# A nanobody against a Bacillota GST N-terminal domain-containing protein

Target, possibly one domain of the full protein: MFQMVGADWCDKCRKAKRVLQEKGLWEQIEYIDYDTPAGKKLAAQLGAEHIPFFVDQGELVEYVGQILHKLTEANLKKSLGLGGGEVFQ

Starting nanobody: QVQLQESGGGLVQAGGSLRLSCAASGSILSPNIVGWYRQAPGKQRELVAAILSNGSTLYANSVKGRFTISRDNAANTVYLQMNSLKPEDTAVYYCNVIEELGGGDFYDYWGQGTQVTVSS

Structure prediction before any mutation:
């Protein structure tokens, strides 16, 4: 559902992954390597101007704060379909 | 460089109330994501409450109806009002701020924590 496009050589990408892991949200993200045809295609199609960037059902999500919001909402909707609440591991 | 300082923790009897504060050293609370986390001994750190970038609030199911997160942008302070406290709320409470910088970059700030102990 949610994707992150990034690269191992990208310090900002490694930071985003670490923070999402610390918040228990990384398990819900499909990682796509920018240095593959799939990653470059997404960047071109969505007009991404940097990595990391995120994708929510085909739409560009440019900022880490926005993806944190969307991931938190999605987890709560899976649980009850109402939104609001908590994410635990 | 922003620093976060939590205060307002302490010892309280079950059923009591506490108000936690998180003072930021810079004007970065809005529109950034602000949250409270807690960690009890031997347990993983867990989200308690957050104010998201669009202003909406989220709460852990275990605290809904009892805790309220708020912020005062003029005072650069985030609050957690904790009512109807239970022994299972005993933990170190941490303030967290995510500051977006653009270009895919951001900062993730944590305070040092404040102890909340709820006795039966």
């Amino acid at each position: 559902m949610f994707q992150m496009v990034g690269a191992d050589w990208c310090d900002k990408c490694r930071k985003a992954k670490r923070v999402l892991q610390e918040k228990g949200l990384w398990e819900q993200i499909e990682y796509i390597d920018y240095d593959t045809p799939a990653g470059k295609k997404l960047a071109a199609q969505l007009g991404a101007e940097h990595i990391p960037f995120f994708v929510d059902q085909g739409e560009l999500v440019e900022y880490v704060g926005q993806i944190l919001h969307k991931l938190t909402e999605a987890n709560l909707k899976k649980s009850l379909g109402l939104g609001g609440g908590e994410v635990f591991q | 460089q922003v620093q976060l300082q939590e205060s307002g923790g302490g010892l309280v009897q079950a059923g009591g109330s506490l108000r936690l504060s998180c003072a930021a050293s810079g004007s970065i609370l809005s529109p950034n994501i602000v949250g409270w986390y807690r960690q009890a001994p031997g347990k993983q750190r867990e989200l308690v409450a957050a104010i998201l970038s669009n202003g909406s609030t989220l709460y852990a199911n275990s605290v809904k109806g009892r805790f309220t997160i708020s912020r005062d942008n003029a005072a650069n302070t985030v609050y957690l009002q904790m009512n109807s406290l239970k022994p299972e709320d005993t933990a170190v409470y941490y303030c967290n701020v995510i500051e977006e910088l653009g270009g895919g970059d951001f900062y993730d700030y944590w305070g040092q924590g404040t102890q909340v102990t709820v006795s039966s």

The site is mostly helical. It includes the target's stretch from Lys12 to Lys23, another from Val64 to Leu80, and loops around His50 and Tyr63. Numbering is sequential along each chain, without an antibody scheme.

Every structure here is computed, as is every gain, loss or tie. Each candidate makes one swap in the incumbent, the best nanobody so far, and is compared with it.

## CDR3 and its base

The binder's Gly104 only grazes the target's Lys12, His50 and Pro52. How does G104S compare with the starting design?

Prediction: It probably underperforms. No reliable pose emerges, perhaps because this turn needs glycine's flexibility or lacks room for a side chain.

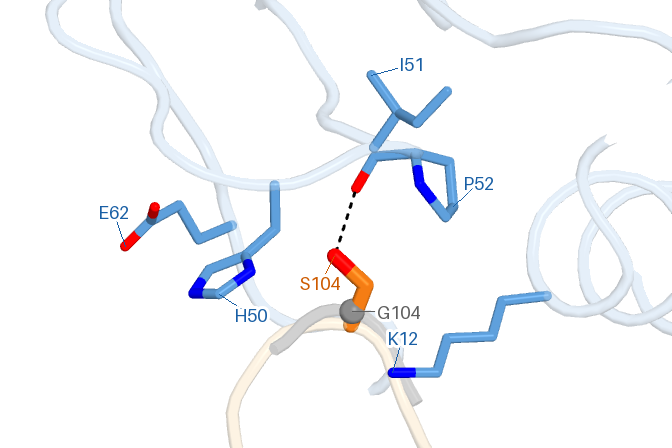
G104S near the target's Lys12, His50 and Pro52, with the old side chain gray, the new one orange and target residues blue. In every panel, a dashed line is a polar contact in that particular model; only those that persist from model to model count as bonds in the text.

The binder's Asn96 hydrogen-bonds to the target's Lys23. What happens to binding with N96F?

Prediction: Binding decreases sharply, and the model cannot place the nanobody confidently. Phenylalanine cannot accept that hydrogen bond, and its bulk may crowd the lysine.

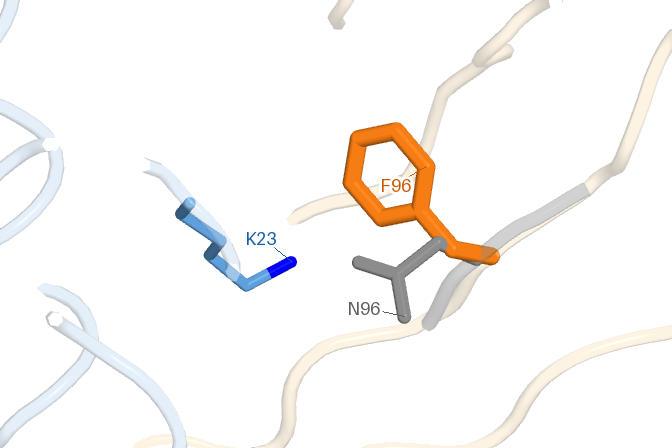
N96F, laid onto the earlier pose, beside the target's Lys23.

The binder's Glu100 rests against the target's Tyr63 and Val64 and hydrogen-bonds to the backbone of Gly65. Does binding survive E100A intact?

Prediction: No, it weakens greatly, leaving no dependable pose. Removing the carboxylate probably removes an anchor to the target's backbone.

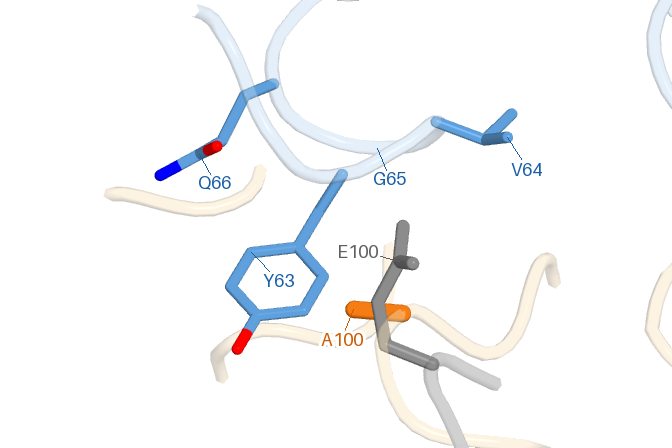
E100A, laid onto the earlier pose, near the target's Tyr63, Val64 and Gly65.

The binder's Phe106 lies against the target's Lys15, Ala16, Val19 and Val64, and its backbone hydrogen-bonds to Lys15. How does F106R compare?

Prediction: It probably falls far short of the incumbent. The pose is uncertain, but a positive charge seems ill suited to a greasy patch bordered by lysines.

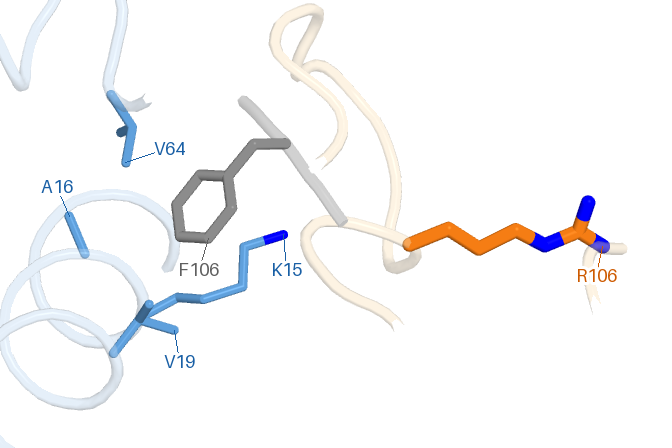
F106R, laid onto the earlier pose, among the target's Lys15, Ala16, Val19 and Val64.

The binder's Glu100 still reaches the target's Tyr63, Val64 and Gly65. What happens if E100D shortens it by one carbon?

Prediction: Binding increases, and this candidate becomes the incumbent. Aspartate stays against Tyr63 and hydrogen-bonds to the backbone of both Val64 and Gly65. The shorter acid seems better placed where backbone NH groups are exposed at the start of a helix.

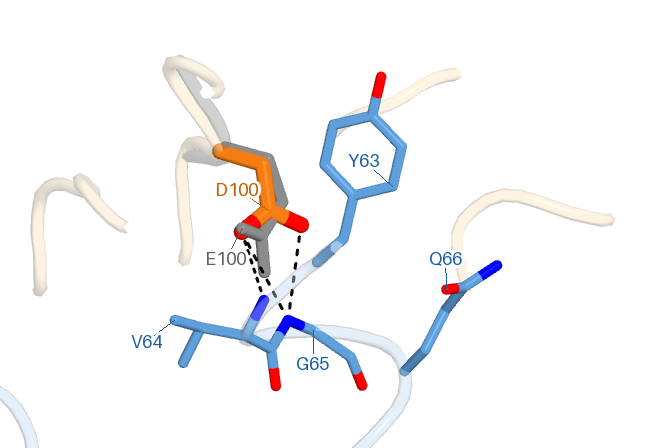
E100D beside the target's Tyr63, Val64 and Gly65.

The binder's Asp100 now makes those backbone bonds and touches the target's Tyr63. Does binding survive D100Y intact?

Prediction: No, it weakens severely, with no trustworthy pose. Both tyrosine and alanine fare badly here, suggesting that the carboxylate matters more than added contact surface.

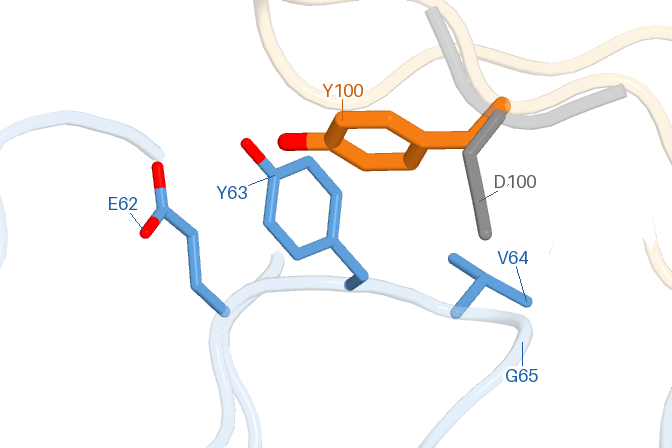
D100Y, laid onto the earlier pose, near the target's Tyr63, Val64 and Gly65.

## CDR2 and the target's His69

The binder's Leu52 touches only the target's His69. How does L52Y compare?

Prediction: It probably outperforms the incumbent, and replaces it. The larger side chain spans the target's Gly65, Gln66 and His69, likely covering the helix better. The binder's Ser56 gains a hydrogen bond to His69 and its Pro31 meets the target's Tyr63, although its Asp108 loses a salt bridge to the target's Lys23.

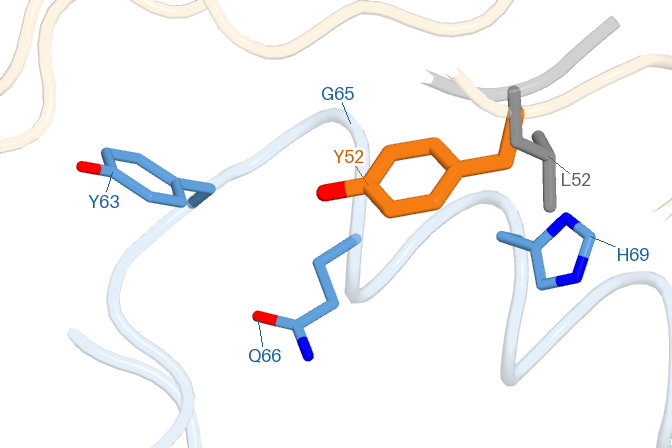
L52Y against the target's Gly65, Gln66 and His69.

What happens with S56A, which removes the binder's hydroxyl that now bonds to the target's His69?

Prediction: Binding stays about the same, and the incumbent keeps serine. Alanine hardly reaches His69, so the bond appears to add little, perhaps because water can substitute for it.

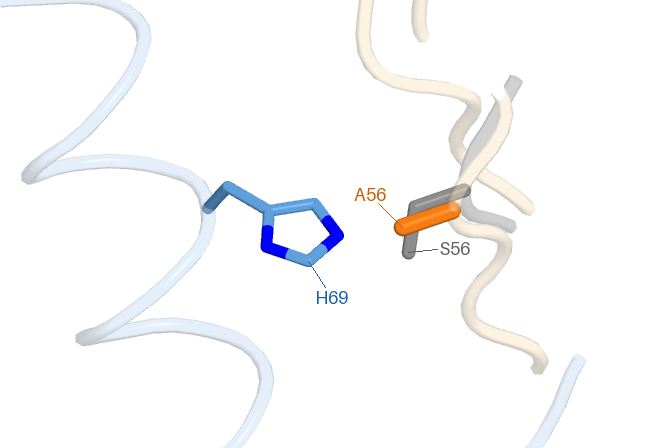
S56A beside the target's His69.

## The middle of CDR3

The backbone of the binder's Gly103 hydrogen-bonds to the target's Lys12. Does binding survive G103W intact?

Prediction: No, it weakens greatly. Tryptophan settles against the target's Leu60 and Glu62, making a backbone bond to Glu62 instead of Lys12. The binder's Tyr52 loses the target's Gln66, and its Ile33 and Ser56 lose His69. Accommodating the ring may shift the whole nanobody, outweighing the new contacts.

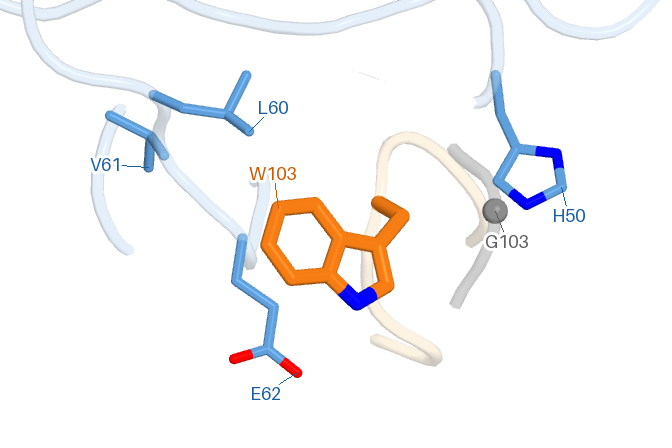
G103W near the target's Leu60 and Glu62.

The binder's Phe106 covers the target's Lys15, Ala16, Val19 and Val64. How does F106M, which stays hydrophobic, compare?

Prediction: It probably underperforms by a wide margin. Methionine keeps the backbone bond but no longer packs against Lys15, and some contacts with the target's Gln66 and His69 disappear. A flexible chain may fill this patch less well than a flat ring.

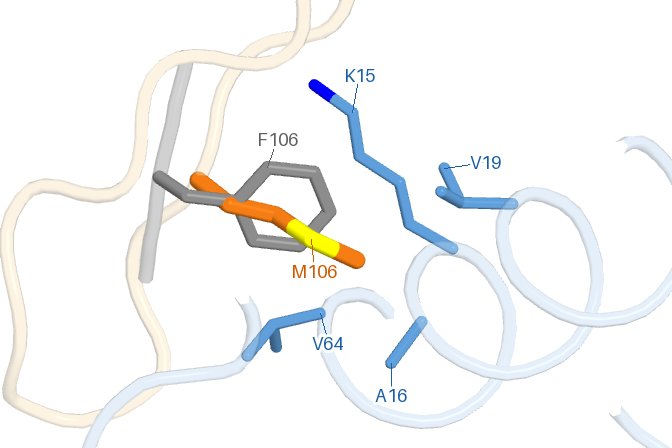
F106M among the target's Lys15, Ala16, Val19 and Val64.

## The three CDRs across the helices

The binder's Ile33, in CDR1, touches the target's Gly65 and His69. What happens with I33Y?

Prediction: Binding increases, giving a new incumbent. Tyrosine keeps both contacts and adds the target's Leu68, while the binder's Ile98 trades the target's Lys23 for Val64 and Gly65. Having no side chain, Gly65 plausibly leaves a hollow for the ring.

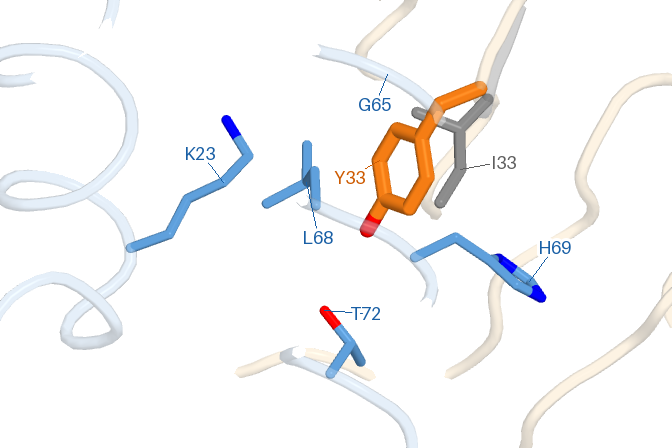
I33Y against the target's Gly65, Leu68 and His69.

The binder's Tyr33 now spans the target's Gly65, Leu68 and His69. Does binding survive Y33S intact?

Prediction: No, it drops steeply. Serine merely brushes Gly65, and the binder's Tyr52 loses that residue too. A hydroxyl alone apparently cannot replace the ring's bulk.

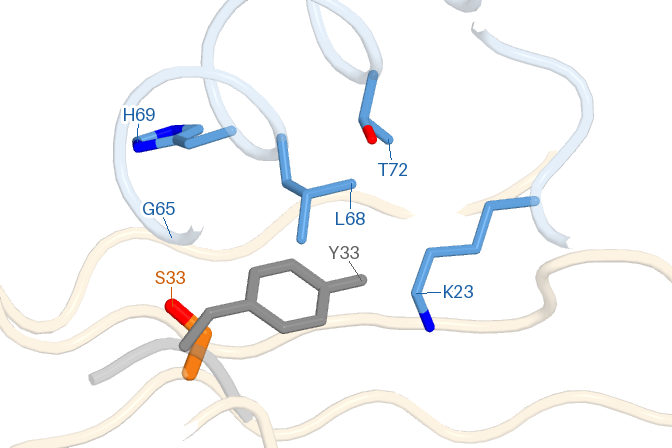
Y33S near the target's Gly65, Leu68 and His69.

How does F106I compare, putting a branched side chain where the binder's Phe106 meets the target's Lys15, Ala16, Val19 and Val64?

Prediction: It probably does much worse. Isoleucine keeps the backbone bond but packs only against Ala16 and Val64. As with methionine, being hydrophobic seems insufficient without phenylalanine's breadth.

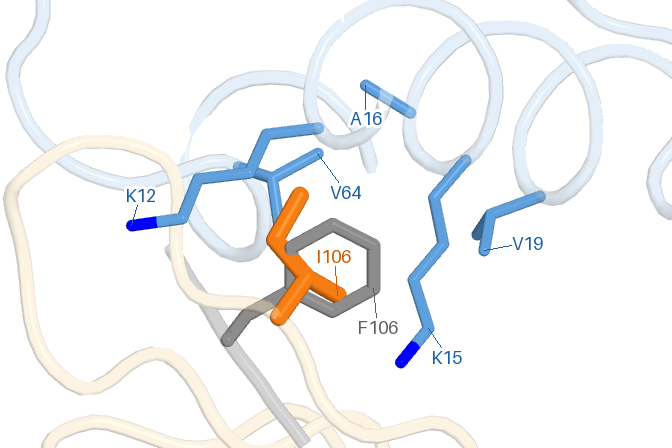
F106I among the target's Lys15, Ala16, Val19 and Val64.

The binder's Leu58, in CDR2, touches the target's His69, Thr72 and Glu73. What happens with L58W?

Prediction: Binding decreases sharply. Tryptophan keeps Thr72 and reaches the target's Leu76, but gives up His69 and Glu73. The binder's Tyr33 also loses the target's Gly65 and His69, suggesting that bulk here pries the central contacts apart.

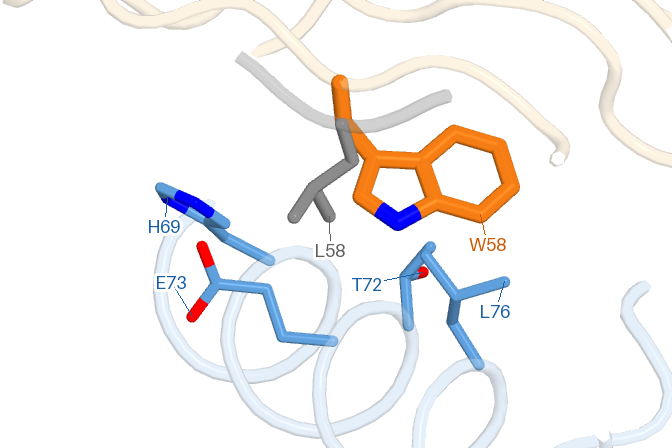
L58W near the target's His69, Thr72, Glu73 and Leu76.

Does binding survive F106A, which removes the binder's ring from the target's Lys15, Ala16, Val19 and Val64?

Prediction: No, it weakens greatly, and no convincing pose remains. A methyl group probably leaves most of the patch uncovered.

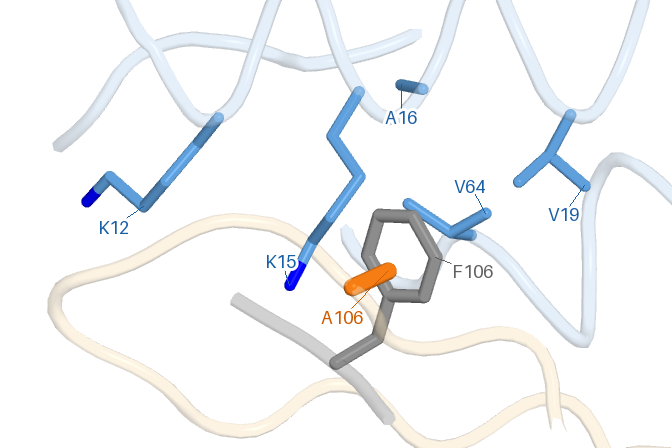
F106A, laid onto the earlier pose, among the target's Lys15, Ala16, Val19 and Val64.

The binder's Tyr52 lies along the target's Gly65, Gln66 and His69. How does Y52F, which deletes only the hydroxyl, compare?

Prediction: It probably underperforms the incumbent. Phenylalanine touches the target's His69 and Thr72 instead, and the binder's Tyr33 loses Gly65 and His69. The hydroxyl may help position the ring, though no modelled hydrogen bond explains how.

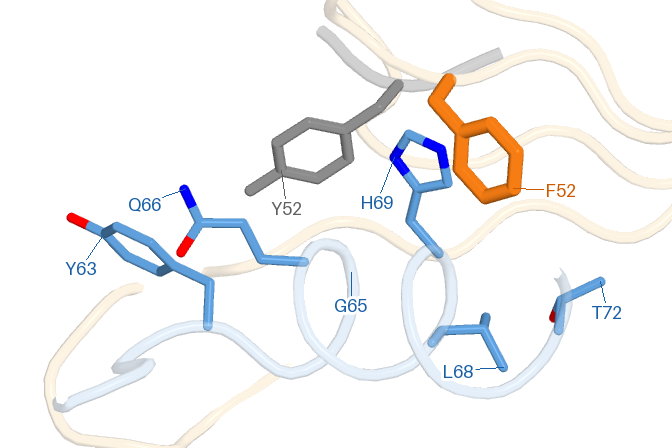
Y52F near the target's Gly65, Gln66, His69 and Thr72.

## The whole interface

The best design carries I33Y+L52Y+E100D. It has a confidently modelled interface and is predicted to bind far better than the start.

Final nanobody: QVQLQESGGGLVQAGGSLRLSCAASGSILSPNYVGWYRQAPGKQRELVAAIYSNGSTLYANSVKGRFTISRDNAANTVYLQMNSLKPEDTAVYYCNVIEDLGGGDFYDYWGQGTQVTVSS

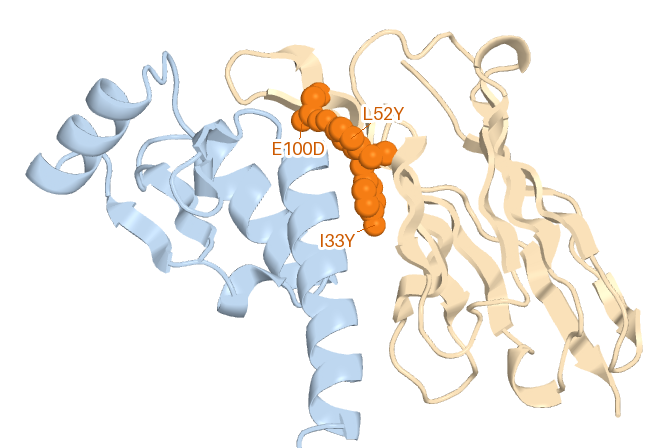
The final complex, with the target pale blue, the binder pale orange and side chains that differ from the start as orange spheres.

The predictions favor tyrosines at binder positions 33 and 52, covering the target's helix from Gly65 to His69. They favor aspartate at 100, bonded to the backbone of the target's Val64 and Gly65. At 106 they favor phenylalanine over every alternative tried, spread across the target's Lys15, Ala16, Val19 and Val64.

Around these anchors, they favor keeping the binder's Asn96 as a polar partner for the target's Lys23, a moderately sized leucine at 58, and glycines at 103 and 104. Position 56 accepts serine or alanine. They argue against shrinking 33 or 106, removing the acid at 100 or the hydroxyl at 52, and adding large rings at 58, 96 or 103.